Editing a nanobody against ribosome-binding factor A

The target is ribosome-binding factor A from an unclassified Candidatus Omnitrophota bacterium, possibly a single domain of it: MSRLERVAQQLKREISKILLSEVQDPRIGFLTVTNVKVSPDLRVAKVYYTILGDEKLRESTQEGLESATRYIRRLVAHRMKIKFIPEIRFYFDSELTRRLKVDKILDELRDETMEFDKEEDSSEQ

The starting nanobody, numbered sequentially like the target, is: QVQLQESGGGLVQPGGSLRLSCAASGSTSSINTMGWYRQAPGKQRELVAAIRGDVSTYYADSVKGRFTISRDNAKNTVYLQMNSLKPEDTAVYYCTAKDVDRDERYWGQGTQVTVSS

Folding the sequences together gives this model.
Amino acid sequence: MSRLERVAQQLKREISKILLSEVQDPRIGFLTVTNVKVSPDLRVAKVYYTILGDEKLRESTQEGLESATRYIRRLVAHRMKIKFIPEIRFYFDSELTRRLKVDKILDELRDETMEFDKEEDSSEQ
Amino acid sequence: QVQLQESGGGLVQPGGSLRLSCAASGSTSSINTMGWYRQAPGKQRELVAAIRGDVSTYYADSVKGRFTISRDNAKNTVYLQMNSLKPEDTAVYYCTAKDVDRDERYWGQGTQVTVSS
Repeated sequence: MSRLERVAQQLKREISKILLSEVQDPRIGFLTVTNVKVSPDLRVAKVYYTILGDEKLRESTQEGLESATRYIRRLVAHRMKIKFIPEIRFYFDSELTRRLKVDKILDELRDETMEFDKEEDSSEQ
Repeated sequence: QVQLQESGGGLVQPGGSLRLSCAASGSTSSINTMGWYRQAPGKQRELVAAIRGDVSTYYADSVKGRFTISRDNAKNTVYLQMNSLKPEDTAVYYCTAKDVDRDERYWGQGTQVTVSS
């Protein structure tokens, strides 16, 4: 595993713990960190997340994350004992949302008679 | 690991009140955030209210001032007091909880709330 991959995995663990245990906003207590991507120069960490809800909840949750970013960066630095802290940017993970809709469709088809697994358009939702 | 058991739903007239309860049992020591989602027929499940610990609360705009979430940590129970109920509040209400250590979410089976004149 490369250094970037090790740093990204450590950041994912620490940011997830911080969001679930250290941030006061209850909406943030319900989100899931799905991925962290770190720039090659270690200056930026892109944090991808999901939360179940409508677009209004997603927008308000994004605002709460942005407001808490400075606090989150301080806690990350403390927990990882690093001298510099990458800039942390939060992004809603729309690809994971799409994959979850497909998995739901496949589960419904599995409960019925097996025909052919070739109906790509049936997973539009 | 964690089981959530809801109660308190039912049929009520507009302007009436209901109190929902959700008791958590099992391995509850790392449950920090609990809350209520609701889902009306044909609509997406929406977050109604949430509580972190017993102090920090969130409410959807549609229920602010009418609903109050509270928590009894000794009983591992969360409550939703619903006042001034409107037909638009009709939905199945689901209790949910998030495990900090396992990053896992648990759901109750849901309780029906029907507001009808």

All structures and binding outcomes below come from computation, and none has been measured.

The first mutant changes R to I at position 52 (CDR2) and D to Y at position 103 (CDR3). R52 hydrogen-bonds to the backbone of target L19, L20 and V23 and packs against L20, V23, Q24 and P26, while D103 rests on L20. Would this mutant outcompete the starting sequence?

Result: No, it is predicted to lose heavily, and the start remains the parent sequence. No reliable binding arrangement emerges. Isoleucine cannot donate side-chain hydrogen bonds to backbone carbonyls, a plausible cause, though Y103 may share the blame.

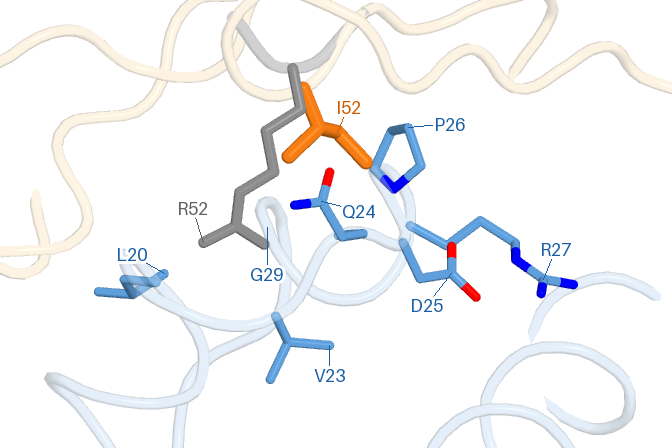
R to I at position 52, overlaid on the parent's pose near target L20, V23 and P26, with the old side chain gray, the new one orange and target residues blue. Only one of the repeated predictions is pictured each time, with dashes for its possible hydrogen bonds; some don't hold up in repeat predictions, and the text doesn't count them.

Take A to H at position 50 (CDR2) with V to Y at position 100 (CDR3). A50 touches target F30, and V100 lies against L20 and S21 on a target helix. Is this pair neutral for binding?

Result: No, it is predicted to be beneficial, and it becomes the parent sequence. H50 hydrogen-bonds to the backbone of target P26 and packs against G29 and F30, while Y100 keeps valine's partners. Binder D101 gains a salt bridge to target K17. R52 gains a bond to the I28 backbone but stops packing on V23 and Q24, and T33 leaves G29. The added polar contacts may explain the gain, which cannot be assigned to either edit alone.

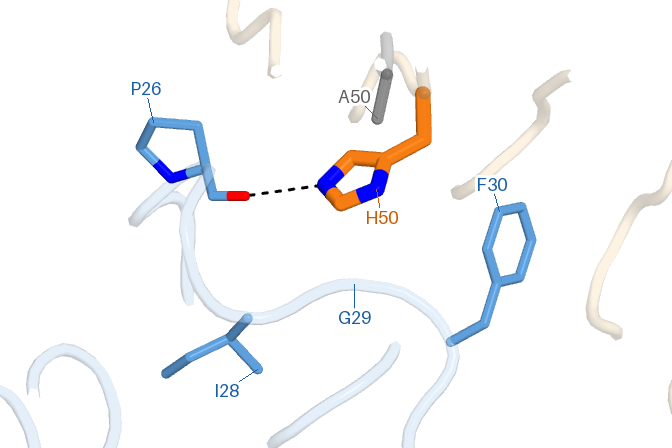
A to H at position 50, beside target P26, I28, G29 and F30.

Binder Y58 in CDR2 lies against target P26, L57 and S60, and D103 now only grazes L20. What is the verdict on Y to N at position 58 with D to Y at position 103?

Result: Strongly unfavourable in the prediction, so the parent sequence stays. The model finds no dependable pose. Asparagine probably cannot replace a ring spanning the target's loop and helix, but Y103 is again a suspect.

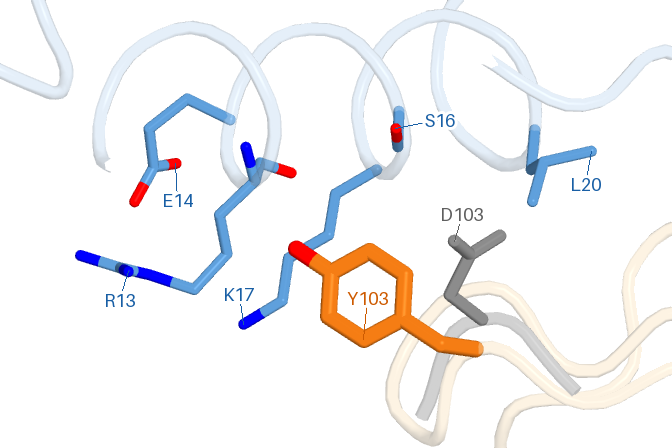
D to Y at position 103, overlaid on the parent's pose near target S16, K17 and L20.

Consider G to L at position 35 (CDR1) with Y to M at position 100. G35 is just within reach of target F30, and Y100 covers L20 and S21. Would this mutant be preferred over the parent sequence?

Result: No, the parent sequence is expected to bind far better and is kept. The mutant has no trustworthy placement. Leucine may crowd the space glycine leaves for F30, or flexible methionine may substitute poorly for the ring.

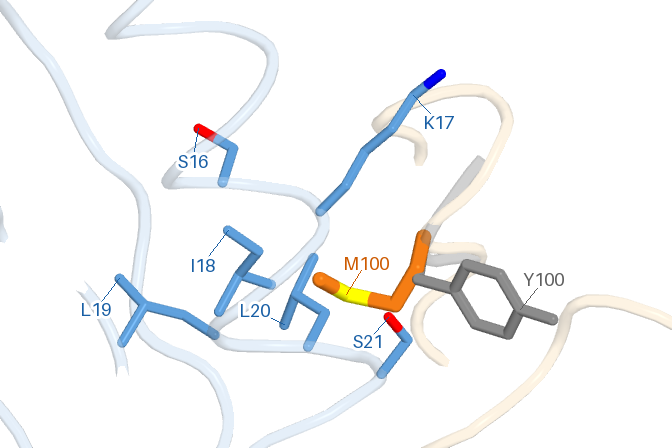
Y to M at position 100, overlaid on the parent's pose near target K17, L20 and S21.

Binder H50 bonds to the backbone of target P26 and sits against G29 and F30. Is the mutant with H to V at position 50 predicted to be the better binder?

Result: No, it is predicted to be worse and is dropped. V50 touches P26 and F30 but makes no hydrogen bond. R52 picks up packing on P26 while losing its bond to I28. Like the original alanine, valine offers only nonpolar contact, which suggests that histidine's hydrogen bond matters.

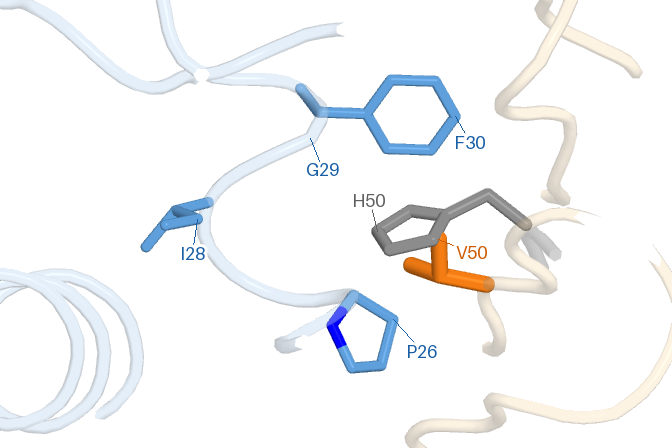
H to V at position 50, beside target P26, G29 and F30.

Binder D103 makes only glancing contact with target L20. Would D to S at position 103, on its own, outcompete the parent sequence?

Result: No, it is predicted to lose by a wide margin, and D103 stays. S103 has no persistent contact with the target. So small a change in contacts does not explain the result, although aspartate might help shape CDR3.

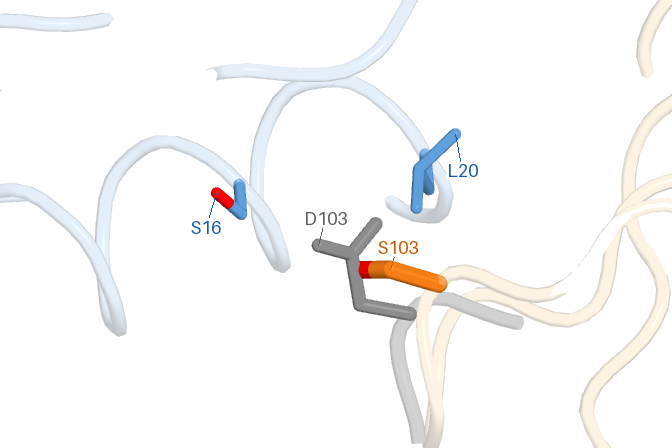
D to S at position 103, with target S16 and L20.

The next mutant combines R to L at position 52 with K to F at position 98 (CDR3). R52 bonds to the backbone of target L19, L20, V23, I28 and G29. K98 packs against L20 and F30 and bonds to T32 and the L31 backbone. Is the change neutral?

Result: No, it is modelled as highly detrimental and is discarded. No convincing complex forms. Both edits remove a positive charge and a hydrogen-bond donor, probably leaving target carbonyls without partners.

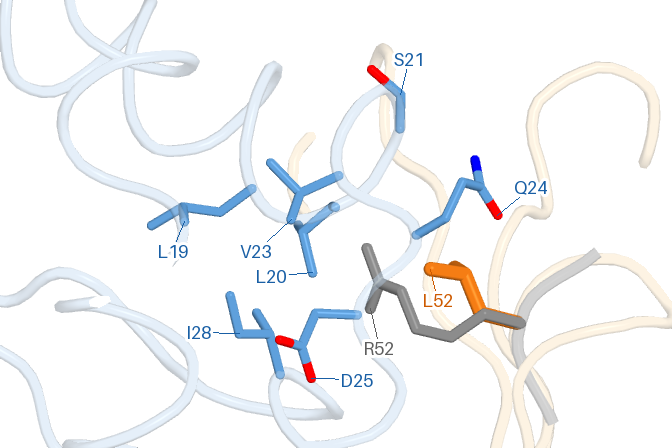
R to L at position 52, overlaid on the parent's pose near target L19, L20, V23 and I28.

Binder T33 in CDR1 packs against target F30, which A97 in CDR3 only brushes. What is the verdict on T to V at position 33 with A to D at position 97?

Result: Unfavourable, with much weaker predicted binding, so neither edit is kept. The pose becomes uncertain. Valine is close to threonine in shape, so a new charge in the tight surroundings of position 97 seems the likelier cause, though it is not tested alone.

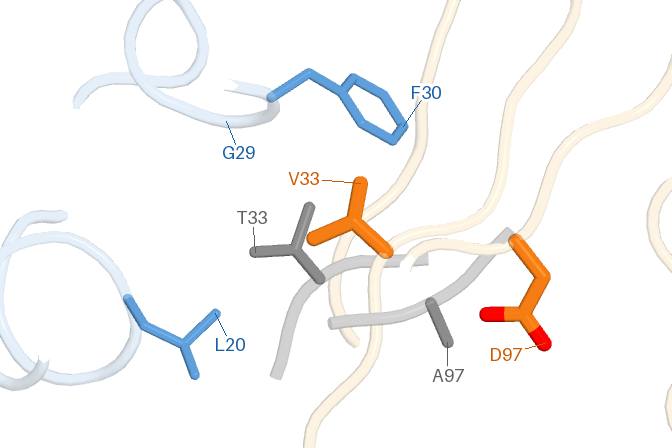
T to V at position 33 and A to D at position 97, near target L20, G29 and F30.

Binder Y100 rests on target L20 and S21. Would Y to L at position 100 be preferred over the parent sequence?

Result: No, the parent sequence is predicted to bind far better and stays. The model cannot place the mutant with confidence. Tyrosine's flat ring may suit this helix surface, but the starting design docks with valine here, so losing the ring is not a full explanation.

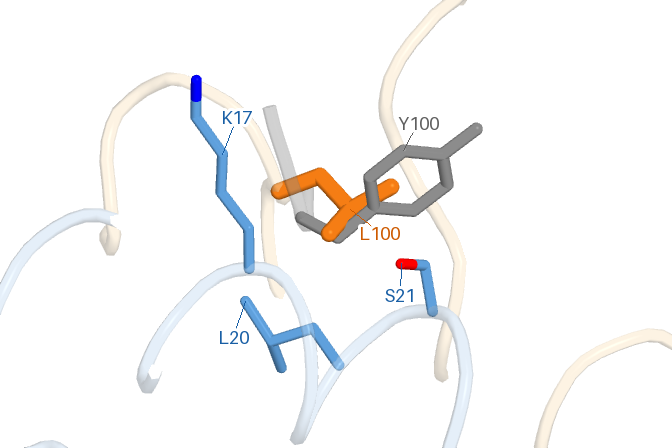
Y to L at position 100, beside target K17, L20 and S21.

Binder R105 in CDR3 packs against target F30 and hydrogen-bonds to its backbone. Is R to K at position 105 predicted to give the better binder?

Result: No, the two are predicted to be comparable, and R105 is retained. K105 keeps the packing without the hydrogen bond. That bond appears dispensable while a long, positive side chain still lies along F30.

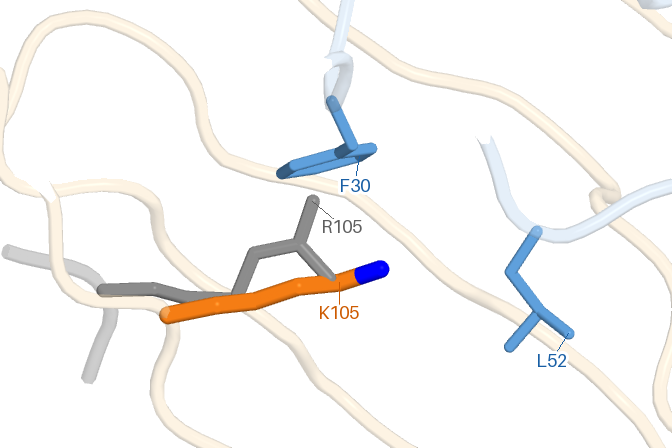
R to K at position 105, with target F30 and L52.

Binder T33 touches target F30. Would T to L at position 33 outcompete the parent sequence?

Result: Yes, the prediction is that it would, and this mutant becomes the parent sequence. L33 packs against both G29 and F30. The longer nonpolar side chain probably fills space over the glycine and covers more of this hydrophobic patch.

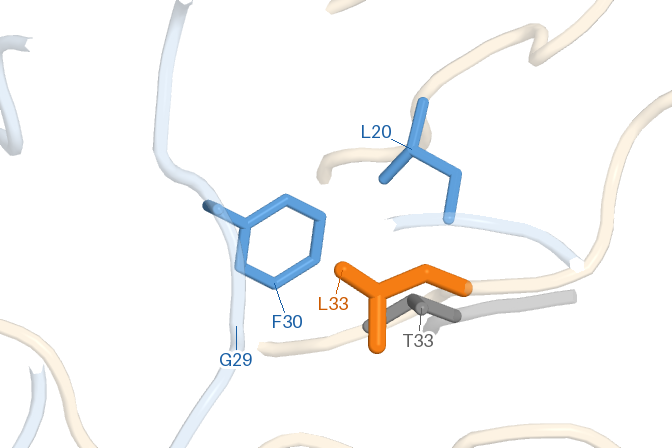
T to L at position 33, beside target L20, G29 and F30.

Now take T to D at position 96 (CDR3) with K to R at position 98. T96 touches target F30. K98 lies against L20 and F30 and bonds to T32 and the L31 backbone. Is this pair neutral?

Result: No, it is computed to be very detrimental and is set aside. D96 still touches F30, and R98 keeps lysine's contacts except the bond to T32. Binder R52 stops packing on L20. Burying a carboxylate against F30 is a likely cost, though the bulkier arginine could contribute.

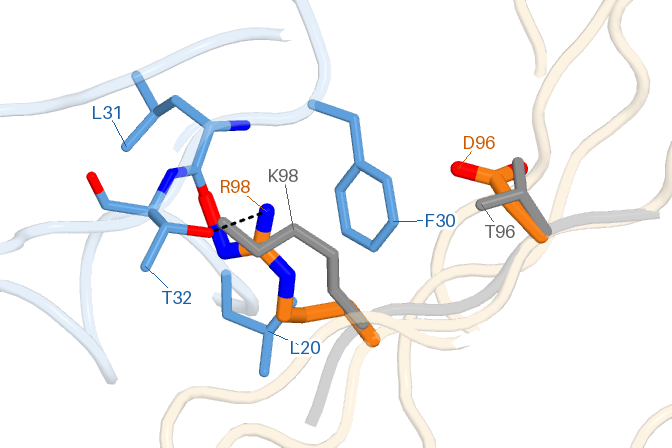
T to D at position 96 and K to R at position 98, with the parent overlaid on the new pose near target L20, F30, L31 and T32.

Binder E104 in CDR3 has no lasting contact with the target. What is the verdict on E to R at position 104?

Result: Neutral. Predicted binding is about the same, and the parent sequence stays. R104 also makes no steady contact, so the reversed charge probably just faces solvent.

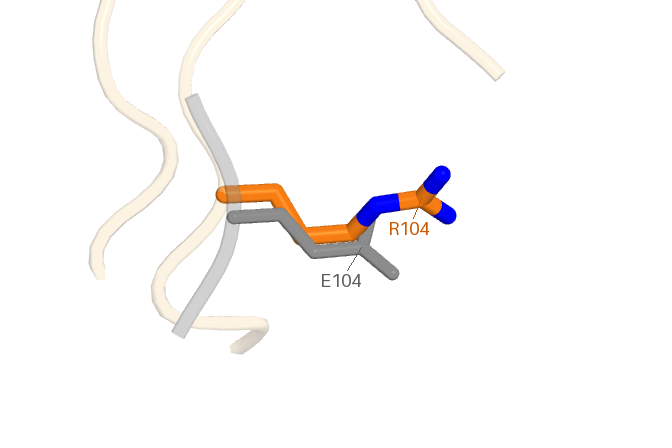
E to R at position 104, with no target residue close enough to draw.

Another mutant pairs R to K at position 52 with K to H at position 98. R52 bonds to the backbone of target L19, L20, V23 and I28 and packs on L20. K98 contacts L20 and F30 and bonds to L31 and T32. Would it be preferred over the parent sequence?

Result: Yes, it is predicted to bind better and becomes the parent sequence. K52 keeps the backbone bonds to L19, V23 and I28. H98 packs against L20 and F30 without lysine's hydrogen bonds, so those are evidently not essential. The contacts alone do not explain the gain. Lysine's compact tip may suit the carbonyl cluster, or histidine may sit more comfortably between nonpolar side chains.

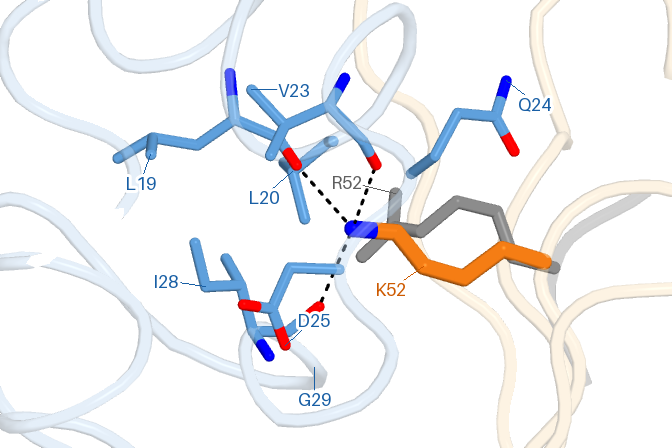
R to K at position 52, among target L19, L20, V23 and I28.

Binder L33 covers target G29 and F30, and K52 bonds to the backbone of L19, V23 and I28. Is L to Y at position 33 with K to A at position 52 predicted to give the better binder?

Result: No, it is predicted to be far worse and is not kept. No credible pose is found. Alanine cannot reach or bond to the carbonyls, and tyrosine may be too large at position 33. Either could be responsible.

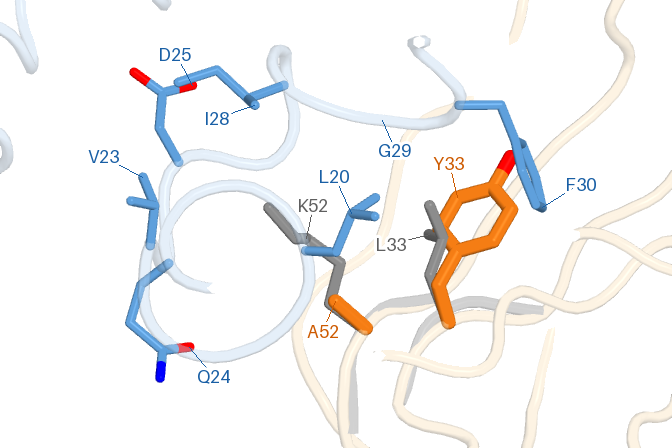
L to Y at position 33 and K to A at position 52, overlaid on the parent's pose near target V23, I28, G29 and F30.

Consider K to Y at position 52 with Y to F at position 100. K52 bonds to the backbone of target L19, V23 and I28, and Y100 lies on L20 and S21. Would this mutant outcompete the parent sequence?

Result: No, it is expected to fall far behind, and the parent sequence stands. Its position on the target is unresolved. A rigid, uncharged ring seems a poor replacement for lysine among the carbonyls, although losing the hydroxyl at position 100 may also matter.

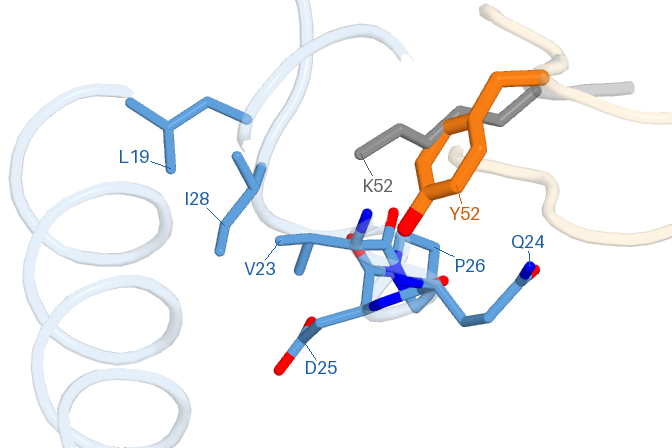
K to Y at position 52, overlaid on the parent's pose near target L19, V23 and I28.

The best design overall carries L33, H50, K52, H98 and Y100. It has a confidently modelled interface and is predicted to bind far better than the start. Its sequence is: QVQLQESGGGLVQPGGSLRLSCAASGSTSSINLMGWYRQAPGKQRELVAHIKGDVSTYYADSVKGRFTISRDNAKNTVYLQMNSLKPEDTAVYYCTAHDYDRDERYWGQGTQVTVSS

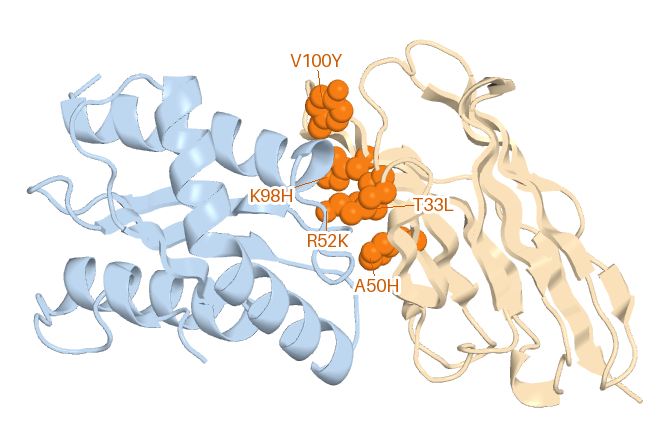
The final complex, with the target pale blue, the binder pale orange and side chains that differ from the start shown as orange spheres.

The predictions favor a binder that surrounds target F30 with mostly uncharged side chains, here L33, H50, T96 and H98, with arginine or lysine alongside at position 105. They also favor hydrogen-bond donors for the target's exposed backbone: histidine at position 50 for P26, and lysine or arginine at position 52 for L19, V23 and I28. On the helix, binder Y100 covers target L20 and S21, and D101 pairs with K17. Binder Y37, L47, Y58 and W107 extend the interface over target L52 and L57, though none is tested alone.

The clearest edits to avoid are valine at position 50, leucine at position 100 and serine at position 103, where aspartate matters despite its slight contact. Uncharged residues at position 52, aspartate at position 96 or 97, leucine at position 35, tyrosine at position 33 and asparagine at position 58 also accompany large predicted losses, but only in paired edits. Position 104 tolerates either charge.